Researcher: A tryptophan stands out on a strand of this site, hydrogen-bonded to the antibody's heavy chain. The target is an LtfC/p132/Gp6 beta-sandwich domain-containing protein, and the binder is an Fv.

The target sequence is: MDYTDIGAPQQRIRIWLKRGSPLRFALSPVTLPAGATVTLEAGARSFPATVTADSVSWRIEPADADLIPDRAVVRIRCMFLDDPTTVEPWLKGVVARDD

The starting Fv is: VH: QVHLVQSGSELKKPGASVKVSCKASGYTYDPLIIKWVRQAPGQGLEWMGWIGIGIGLEAYAQGFTGRFVFSLDTSVDTAFLEISSLKTEDTGIYYCATQRPTDPDIPIIDFANLEVWGRGTLVTVSS VL: QSVLTQPPSASGTPGQSVNISCSGSSSNIGRNIIYWYQQLPGTAPKLLIYRNDKRPSGVPDRFSGSKSDTSASLAISGLRSEDEADYYCATSDIRQQAALFGGGTKLTVL

Here is the predicted structure of the unmutated complex.
């Protein structure tokens, strides 16, 4: 990483979830090599992103989003098609529920 | 055309707190991504982070994970930046900015796309 | 952390053209999407160029952007005295979940 090791992956996100609402957002511009994937982990659940030419996105429907507990750890990671697979942490944070 | 109206300048002593506001008015986007940028006197632009109105997301840049808190009052489409335990090096102009939405269903966060800016709020911290 | 580097100053005379460069501290600029901002004295920044070479509505076509693998450039043709301002390049950095700004270029119109 281009960083201070301690600092660079420490950007914090808070995801506020409300019962009955989807979790939906996209990050752009993002250009990934062929075969790269991105996942959002929230607690015990893992959600692959939809990858387009210049974006990565999630739409996590209420049936799944409602099951993510308050204070669940969130991680967004990119995995490259390598041998061995390179995993790149993008984001770390927590879920907050106000329902 | 959205407009961002920021609160007036503030003069504070070290150790105090300040809360600056950024009200979205005019034709509002749904959702609206409010980004915060600092400019110290005579210096360049520095990214602080962002918060979504209409989506439940907020994120802070590394240097801004402690004394800096973003919040919202969605009833009046207003974002806030609160800075606690003010230091003299917090002196600067604090801008809010937003991007225009490109997808009504899935909000797209383009970090460097700052199409609409508030006029800035000068915060002066002096002993 | 990747740094966007701009010359601290640039100058030109009315009617001439000027280019302001923006380069990375590594070879990353070729993969970056570049934005340009104008900040007139005492005012908030204004978006001039987005996604390397596109102009928002209301920005005159005498402002143009270009990008190669090693640098990005803002060109201002038909230079006017009111173009005297600070100019910033910026890029999105997904790993930092942030915008990165260049240090700015003060343009003087002589």

How do they meet?

Modeller: Every structure and binding verdict here is computed, not measured. Numbering is sequential along each chain; H: and L: mark the binder's heavy and light chains, and unprefixed residues are the target's. The tryptophan is Trp16. CDR-H2 and adjoining framework pair backbones with Arg12, Arg14 and Trp16, while CDR-H3 runs along Arg24 to Ser28. The light chain reaches Pro29 and the strand bearing Glu88 and Trp90.

Researcher: With that as the parent sequence, tell me plainly whether aspartate in place of L:Tyr35 helps or harms binding.

Modeller: Neither, really, in the prediction. This CDR-L1 tyrosine only grazes Pro29, and aspartate makes no lasting contact, so there seems little to lose. The parent sequence stays.

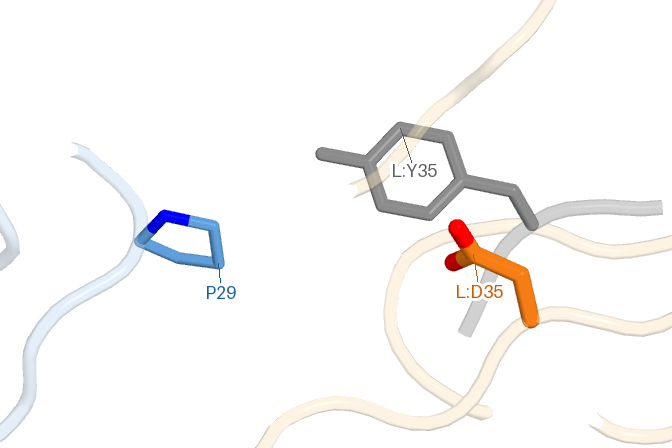
Aspartate in place of L:Tyr35 near Pro29, with the old side chain gray, the new one orange and the target blue. Only one of the repeated predictions is pictured each time, with dashes for its possible hydrogen bonds; only those that persist from model to model count as bonds in the text.

Researcher: Is the candidate with valine in place of H:Asp110 worth pursuing?

Modeller: Not for binding; it is predicted to be unchanged. Both side chains rest against Ser28 from CDR-H3, which suggests this contact needs no charge. Aspartate remains.

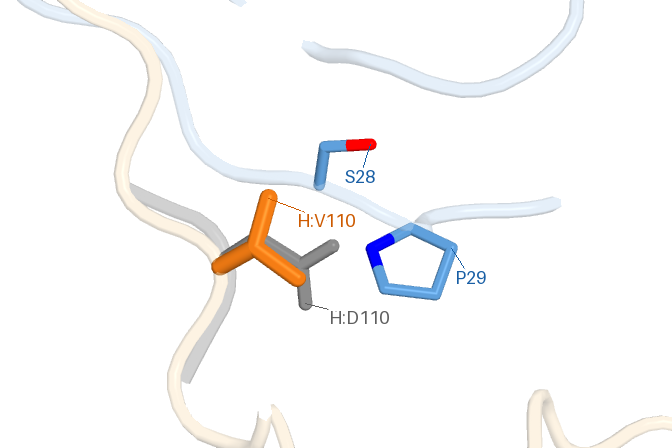
Valine in place of H:Asp110, beside Ser28 and Pro29.

Researcher: Does tyrosine in place of H:Glu58, with leucine in place of L:Ile94, represent an improvement?

Modeller: No, a large predicted regression. The glutamate forms a salt bridge and backbone bond with Arg14 and hydrogen-bonds to Trp16; tyrosine merely lies against Arg14. In CDR-L3, leucine keeps Trp90 but loses Leu27 and Val30. The Fv shifts, and H:Tyr60 loses its backbone pairing with Arg12. The missing charge is a plausible cause, but either replacement could contribute. Neither is kept.

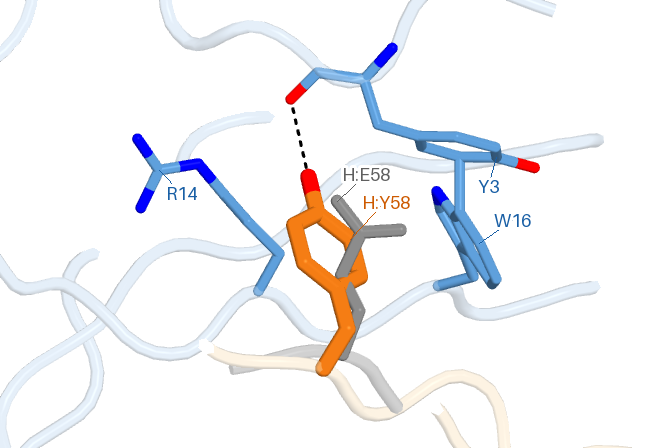
Tyrosine in place of H:Glu58, with Tyr3, Arg14 and Trp16.

Researcher: Does leucine in place of L:Asp93 help or harm?

Modeller: Neither, by prediction. This CDR-L3 position makes no consistent target contact with either side chain. Nearby L:Arg95 gains packing on Trp90, without apparent benefit, so the parent sequence stands.

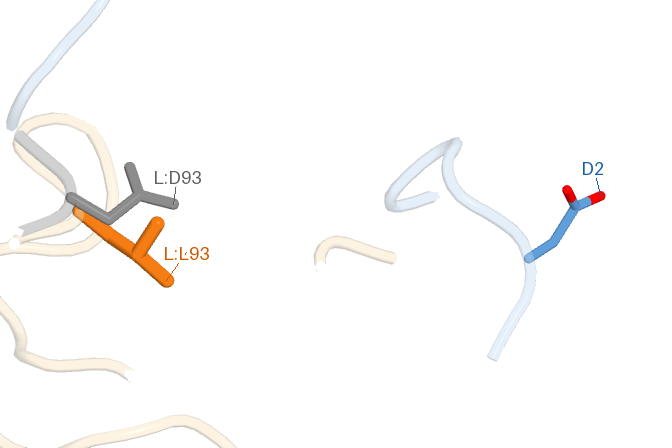
Leucine in place of L:Asp93, shown with Asp2.

Researcher: Is glycine in place of H:Leu57, with leucine in place of L:Arg95, worth pursuing?

Modeller: Not for binding, which is modelled as about the same. Glycine gives up packing on Ile15 and Phe25. The light-chain leucine loses the Glu88 salt bridge but packs against Glu88 and Trp90. Either the lost contacts matter little or the new packing offsets them. The pair is set aside.

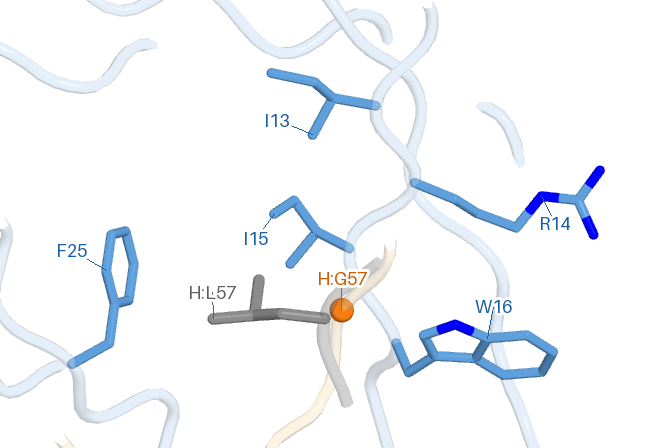
Glycine in place of H:Leu57, near Ile15, Trp16 and Phe25.

Researcher: Is threonine in place of H:Ile108 an improvement?

Modeller: Yes, a predicted improvement. Isoleucine only brushes Ala26 and Ser28, whereas threonine packs against both, although H:Pro107 loses its packing on Phe25. A smaller, more polar side chain probably settles more easily against these small residues. This becomes the parent sequence.

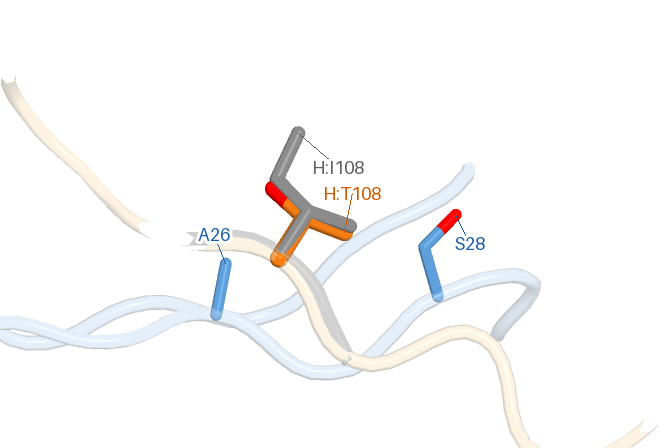
Threonine in place of H:Ile108, beside Ala26 and Ser28.

Researcher: Tell me whether methionine in place of H:Gly56, with tryptophan in place of L:Ile33, helps or harms.

Modeller: It harms predicted binding. Methionine keeps the backbone bond to Trp16 and adds packing there; the new tryptophan keeps Pro29 and reaches Asp54. Meanwhile H:Ile109 loses Phe25 and L:Gln97 loses Trp90. The added bulk may disturb the fit elsewhere, though I cannot say which replacement does it. Both are dropped.

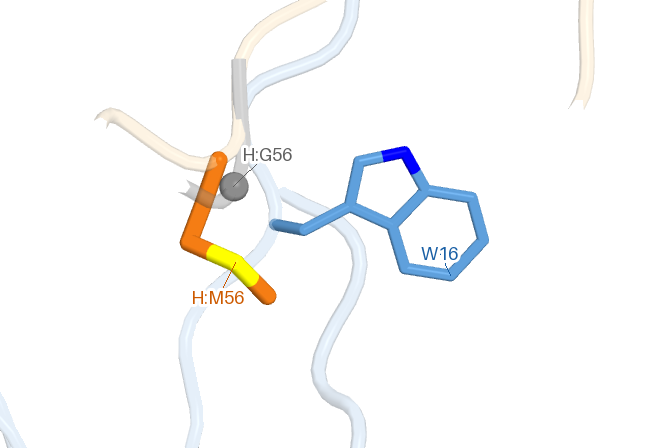
Methionine in place of H:Gly56, against Trp16.

Researcher: Is leucine in place of H:Phe111, with valine in place of L:Ile33, worth pursuing?

Modeller: Yes, it is predicted to bind better. Phenylalanine only skims Leu27 and Ser28, leucine has no steady contact, and valine preserves the packing on Pro29. The gains lie elsewhere: H:Leu57 reaches Leu23, H:Glu58 bonds to Trp16, and L:Arg31 pairs with Glu88, while L:Arg51 loses Asp54. Smaller side chains may let the loops seat better, but the credit belongs to the pair. Both join the parent sequence.

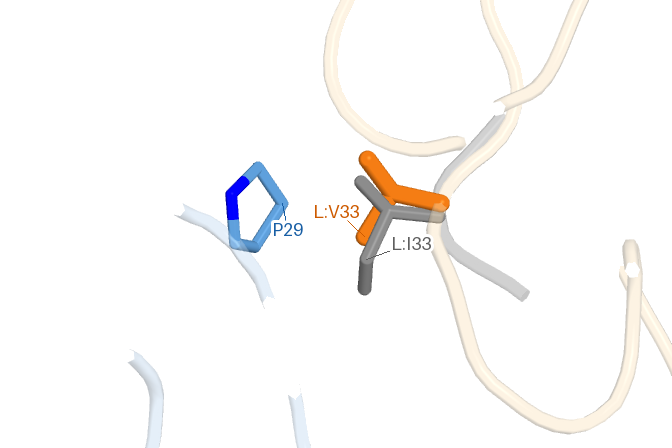
Valine in place of L:Ile33, beside Pro29.

Researcher: Does glutamate in place of H:Pro107, with tyrosine in place of L:Arg95, improve binding?

Modeller: No, the predicted regression is large. Glutamate retains proline's backbone bond to Ala26, and tyrosine trades the Glu88 salt bridge for a hydrogen bond. Farther away, H:Tyr60 and H:Thr65 lose contacts with Arg12. Since an earlier candidate tolerates losing that salt bridge, I suspect the proline replacement. Neither is adopted.

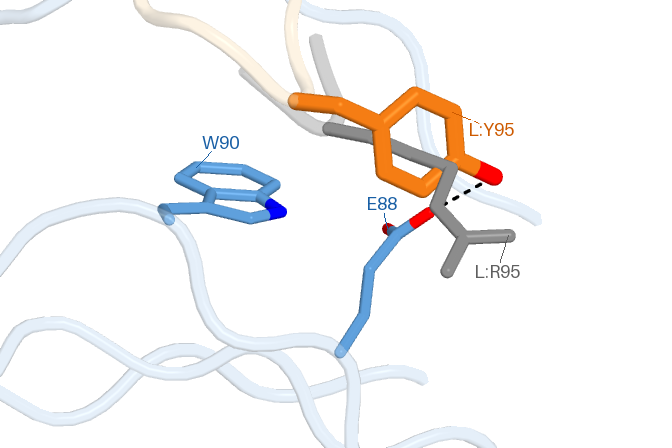
Tyrosine in place of L:Arg95, with Glu88 and Trp90.

Researcher: Does phenylalanine in place of H:Pro107 help or harm?

Modeller: It harms, and greatly, in the prediction. The Ala26 backbone bond survives and the new ring packs on Phe25, yet H:Tyr60 and L:Gln97 lose hydrogen bonds to Arg12, and L:Asn32 loses its bond to Pro29. Proline restricts the backbone, so I infer that it holds CDR-H3 in a shape that suits the wider interface. It stays.

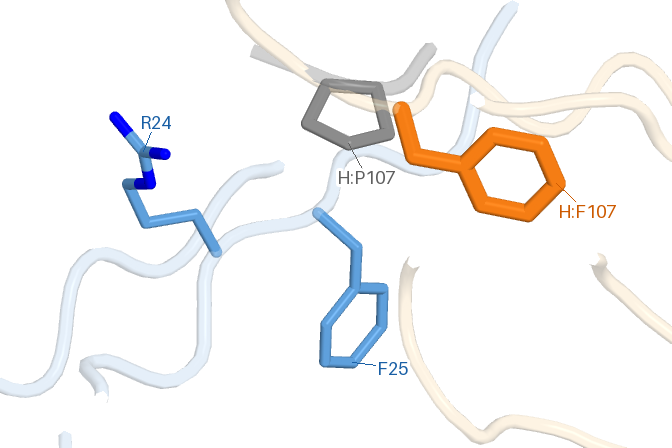
Phenylalanine in place of H:Pro107, near Arg24 and Phe25.

Researcher: Is valine in place of H:Ile106 worth pursuing?

Modeller: Not for binding; the prediction hardly moves. Valine loses Ala26 but still packs against Arg24, Phe25 and Arg59. A compact, branched hydrophobic side chain seems sufficient here. The parent sequence keeps isoleucine.

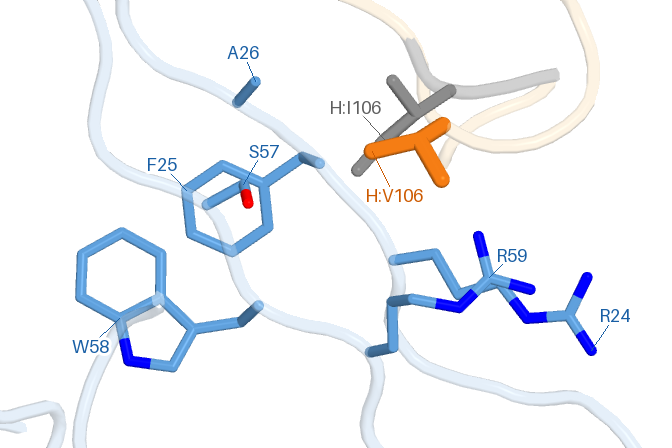
Valine in place of H:Ile106, among Arg24, Phe25, Ala26 and Arg59.

Researcher: Does serine in place of H:Asp105 represent an improvement?

Modeller: No; predicted binding is neither better nor worse. The aspartate forms a salt bridge with Arg59 in the starting design but scarcely reaches it in this parent sequence, and serine only grazes Arg24. The charge appears dispensable, and the replacement is not kept.

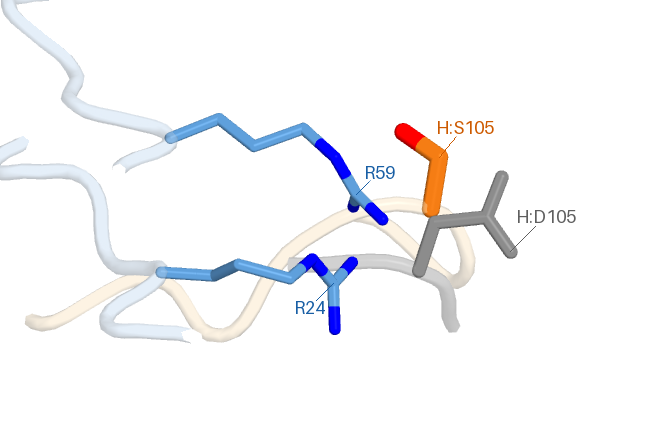
Serine in place of H:Asp105, near Arg24 and Arg59.

Researcher: Does leucine in place of L:Tyr35, with glutamine in place of L:Arg95, help or harm?

Modeller: Neither, as modelled. Leucine loses a faint touch on Pro29, while glutamine rests on Glu88 without the salt bridge. Again that charge pair looks optional, perhaps because L:Arg31 also pairs with Glu88 in the parent sequence, which stands.

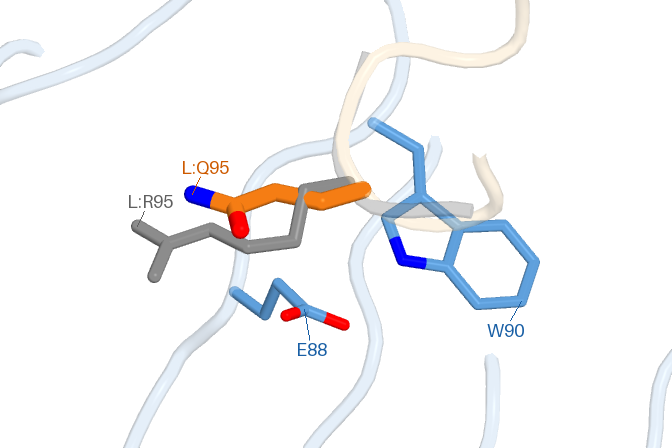
Glutamine in place of L:Arg95, with Glu88 and Trp90.

Researcher: Is glutamate in place of H:Ile106, with leucine in place of H:Pro107, worth pursuing?

Modeller: No, it is expected to bind far worse. Glutamate makes only glancing contacts where isoleucine packs, and forms no salt bridge despite the nearby arginines. Leucine keeps the Ala26 bond and gains Phe25, but H:Ile109 loses Phe25. Removing proline could explain the decline by itself, so glutamate's share is uncertain. Both are discarded.

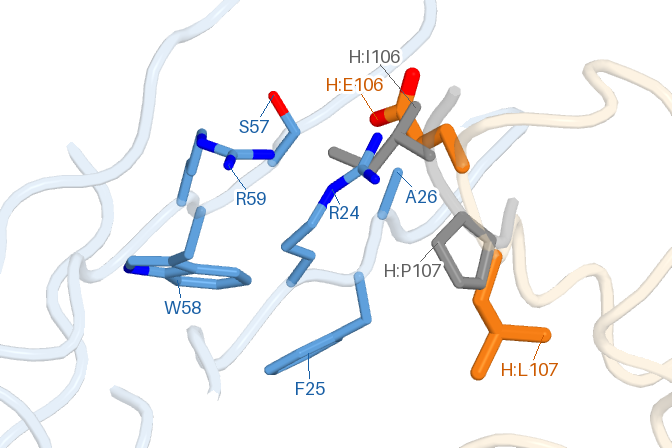
Glutamate in place of H:Ile106 and leucine in place of H:Pro107, near Arg24, Phe25, Ala26 and Arg59.

Researcher: Is tryptophan in place of H:Ile106, with asparagine in place of L:Gln97, an improvement?

Modeller: No, a predicted regression. Tryptophan leaves Arg24, Phe25 and Ala26 to lie along Ser57, Trp58 and Arg59. In CDR-L3, the shorter asparagine keeps Leu91 but loses Trp90 and the hydrogen bond to Arg12. One side chain may be too large and the other too short; the pairing cannot separate them. The parent sequence is unchanged.

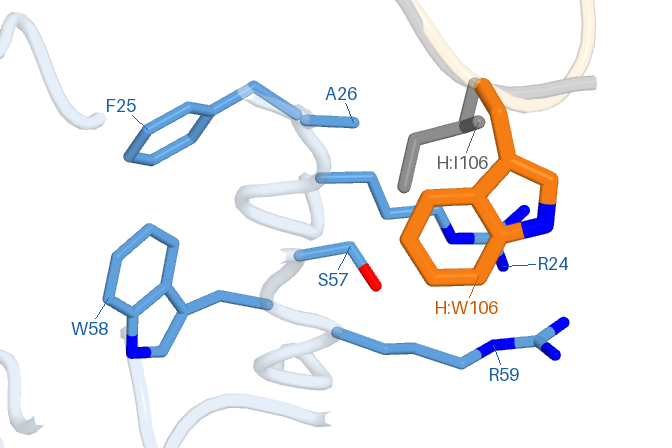
Tryptophan in place of H:Ile106, with Arg24 to Ala26 and Ser57 to Arg59.

Researcher: Tell me plainly whether methionine in place of L:Arg31, with arginine in place of L:Gln97, helps or harms.

Modeller: It harms predicted binding severely. Methionine forfeits the Glu88 salt bridge and just brushes Thr31. Arginine gives up glutamine's contacts with Arg12, Trp90 and Leu91, only grazing Gln11. A positive charge may sit poorly near Arg12, but either replacement could be responsible. Neither carries forward.

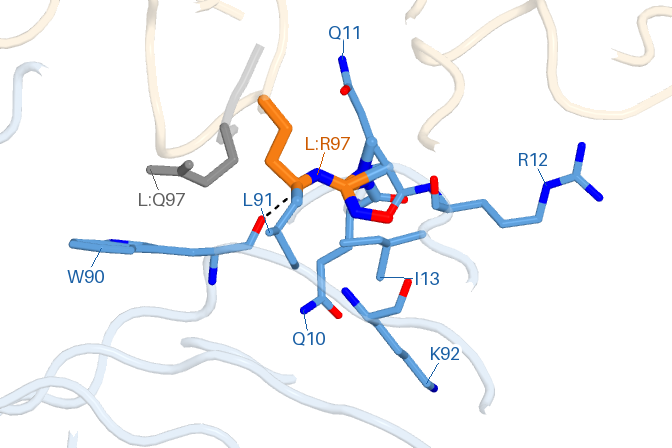
Arginine in place of L:Gln97, near Gln11, Arg12, Trp90 and Leu91.

Researcher: Is arginine in place of H:Leu57 worth pursuing?

Modeller: No, it is predicted to bind far worse. Leucine packs among Ile15, Leu23 and Phe25; arginine abandons them and barely reaches Arg14 and Trp16. The Fv shifts, breaking the bonds from H:Gly56 and H:Glu58 to Trp16. Because the glycine candidate tolerates lost packing, the likelier problem is a long, charged side chain at a hydrophobic patch beside Arg14. Leucine stays.

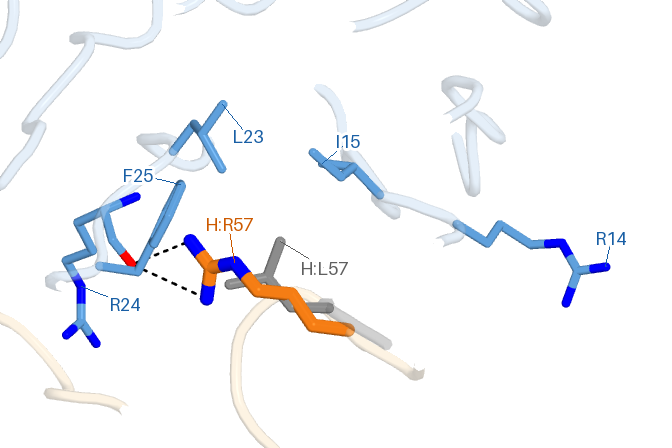
Arginine in place of H:Leu57, near Arg14, Ile15, Leu23 and Phe25.

Researcher: Which design comes out best overall?

Modeller: The one with threonine in place of H:Ile108, leucine in place of H:Phe111 and valine in place of L:Ile33. It is predicted to bind far better than the start, with a confidently modelled interface.

Its sequence is: VH: QVHLVQSGSELKKPGASVKVSCKASGYTYDPLIIKWVRQAPGQGLEWMGWIGIGIGLEAYAQGFTGRFVFSLDTSVDTAFLEISSLKTEDTGIYYCATQRPTDPDIPTIDLANLEVWGRGTLVTVSS VL: QSVLTQPPSASGTPGQSVNISCSGSSSNIGRNVIYWYQQLPGTAPKLLIYRNDKRPSGVPDRFSGSKSDTSASLAISGLRSEDEADYYCATSDIRQQAALFGGGTKLTVL

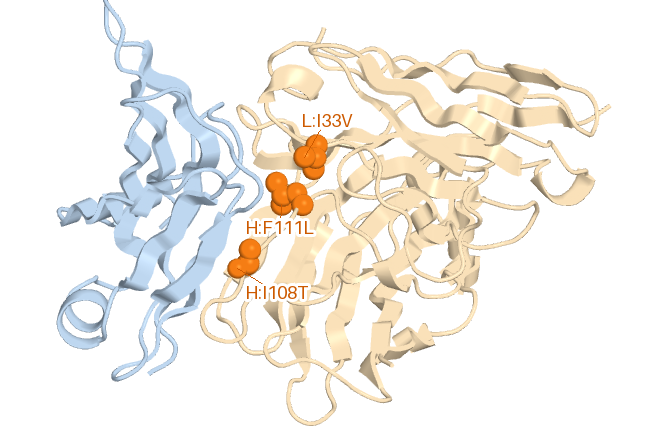
The final complex, with the target pale blue, the binder pale orange and side chains that differ from the start as orange spheres.

Researcher: What does this target want from a binder?

Modeller: The predictions favor backbone pairing along two stretches: H:Gly56, H:Glu58 and H:Tyr60 against Arg12 to Trp16, and H:Pro107 and H:Ile109 against Ala26 and Ser28. The clearest side-chain preferences, from single replacements, are proline at H:107, the small polar threonine at H:108, and avoiding arginine at H:57, where leucine suits the hydrophobic patch. Isoleucine or valine serves at H:106.

Paired replacements suggest, less firmly, keeping glutamate at H:58 for Arg14, glutamine at L:97 for Arg12 and Trp90, and arginine at L:31 for Glu88, with smaller hydrophobic side chains at L:33 and H:111. Positions H:105, H:110, L:35 and L:93 look tolerant, and L:95 seems not to need its charge. The predictions discourage adding bulk at H:56, H:106 or L:33 merely to make contact, since candidates that do so lose contacts elsewhere.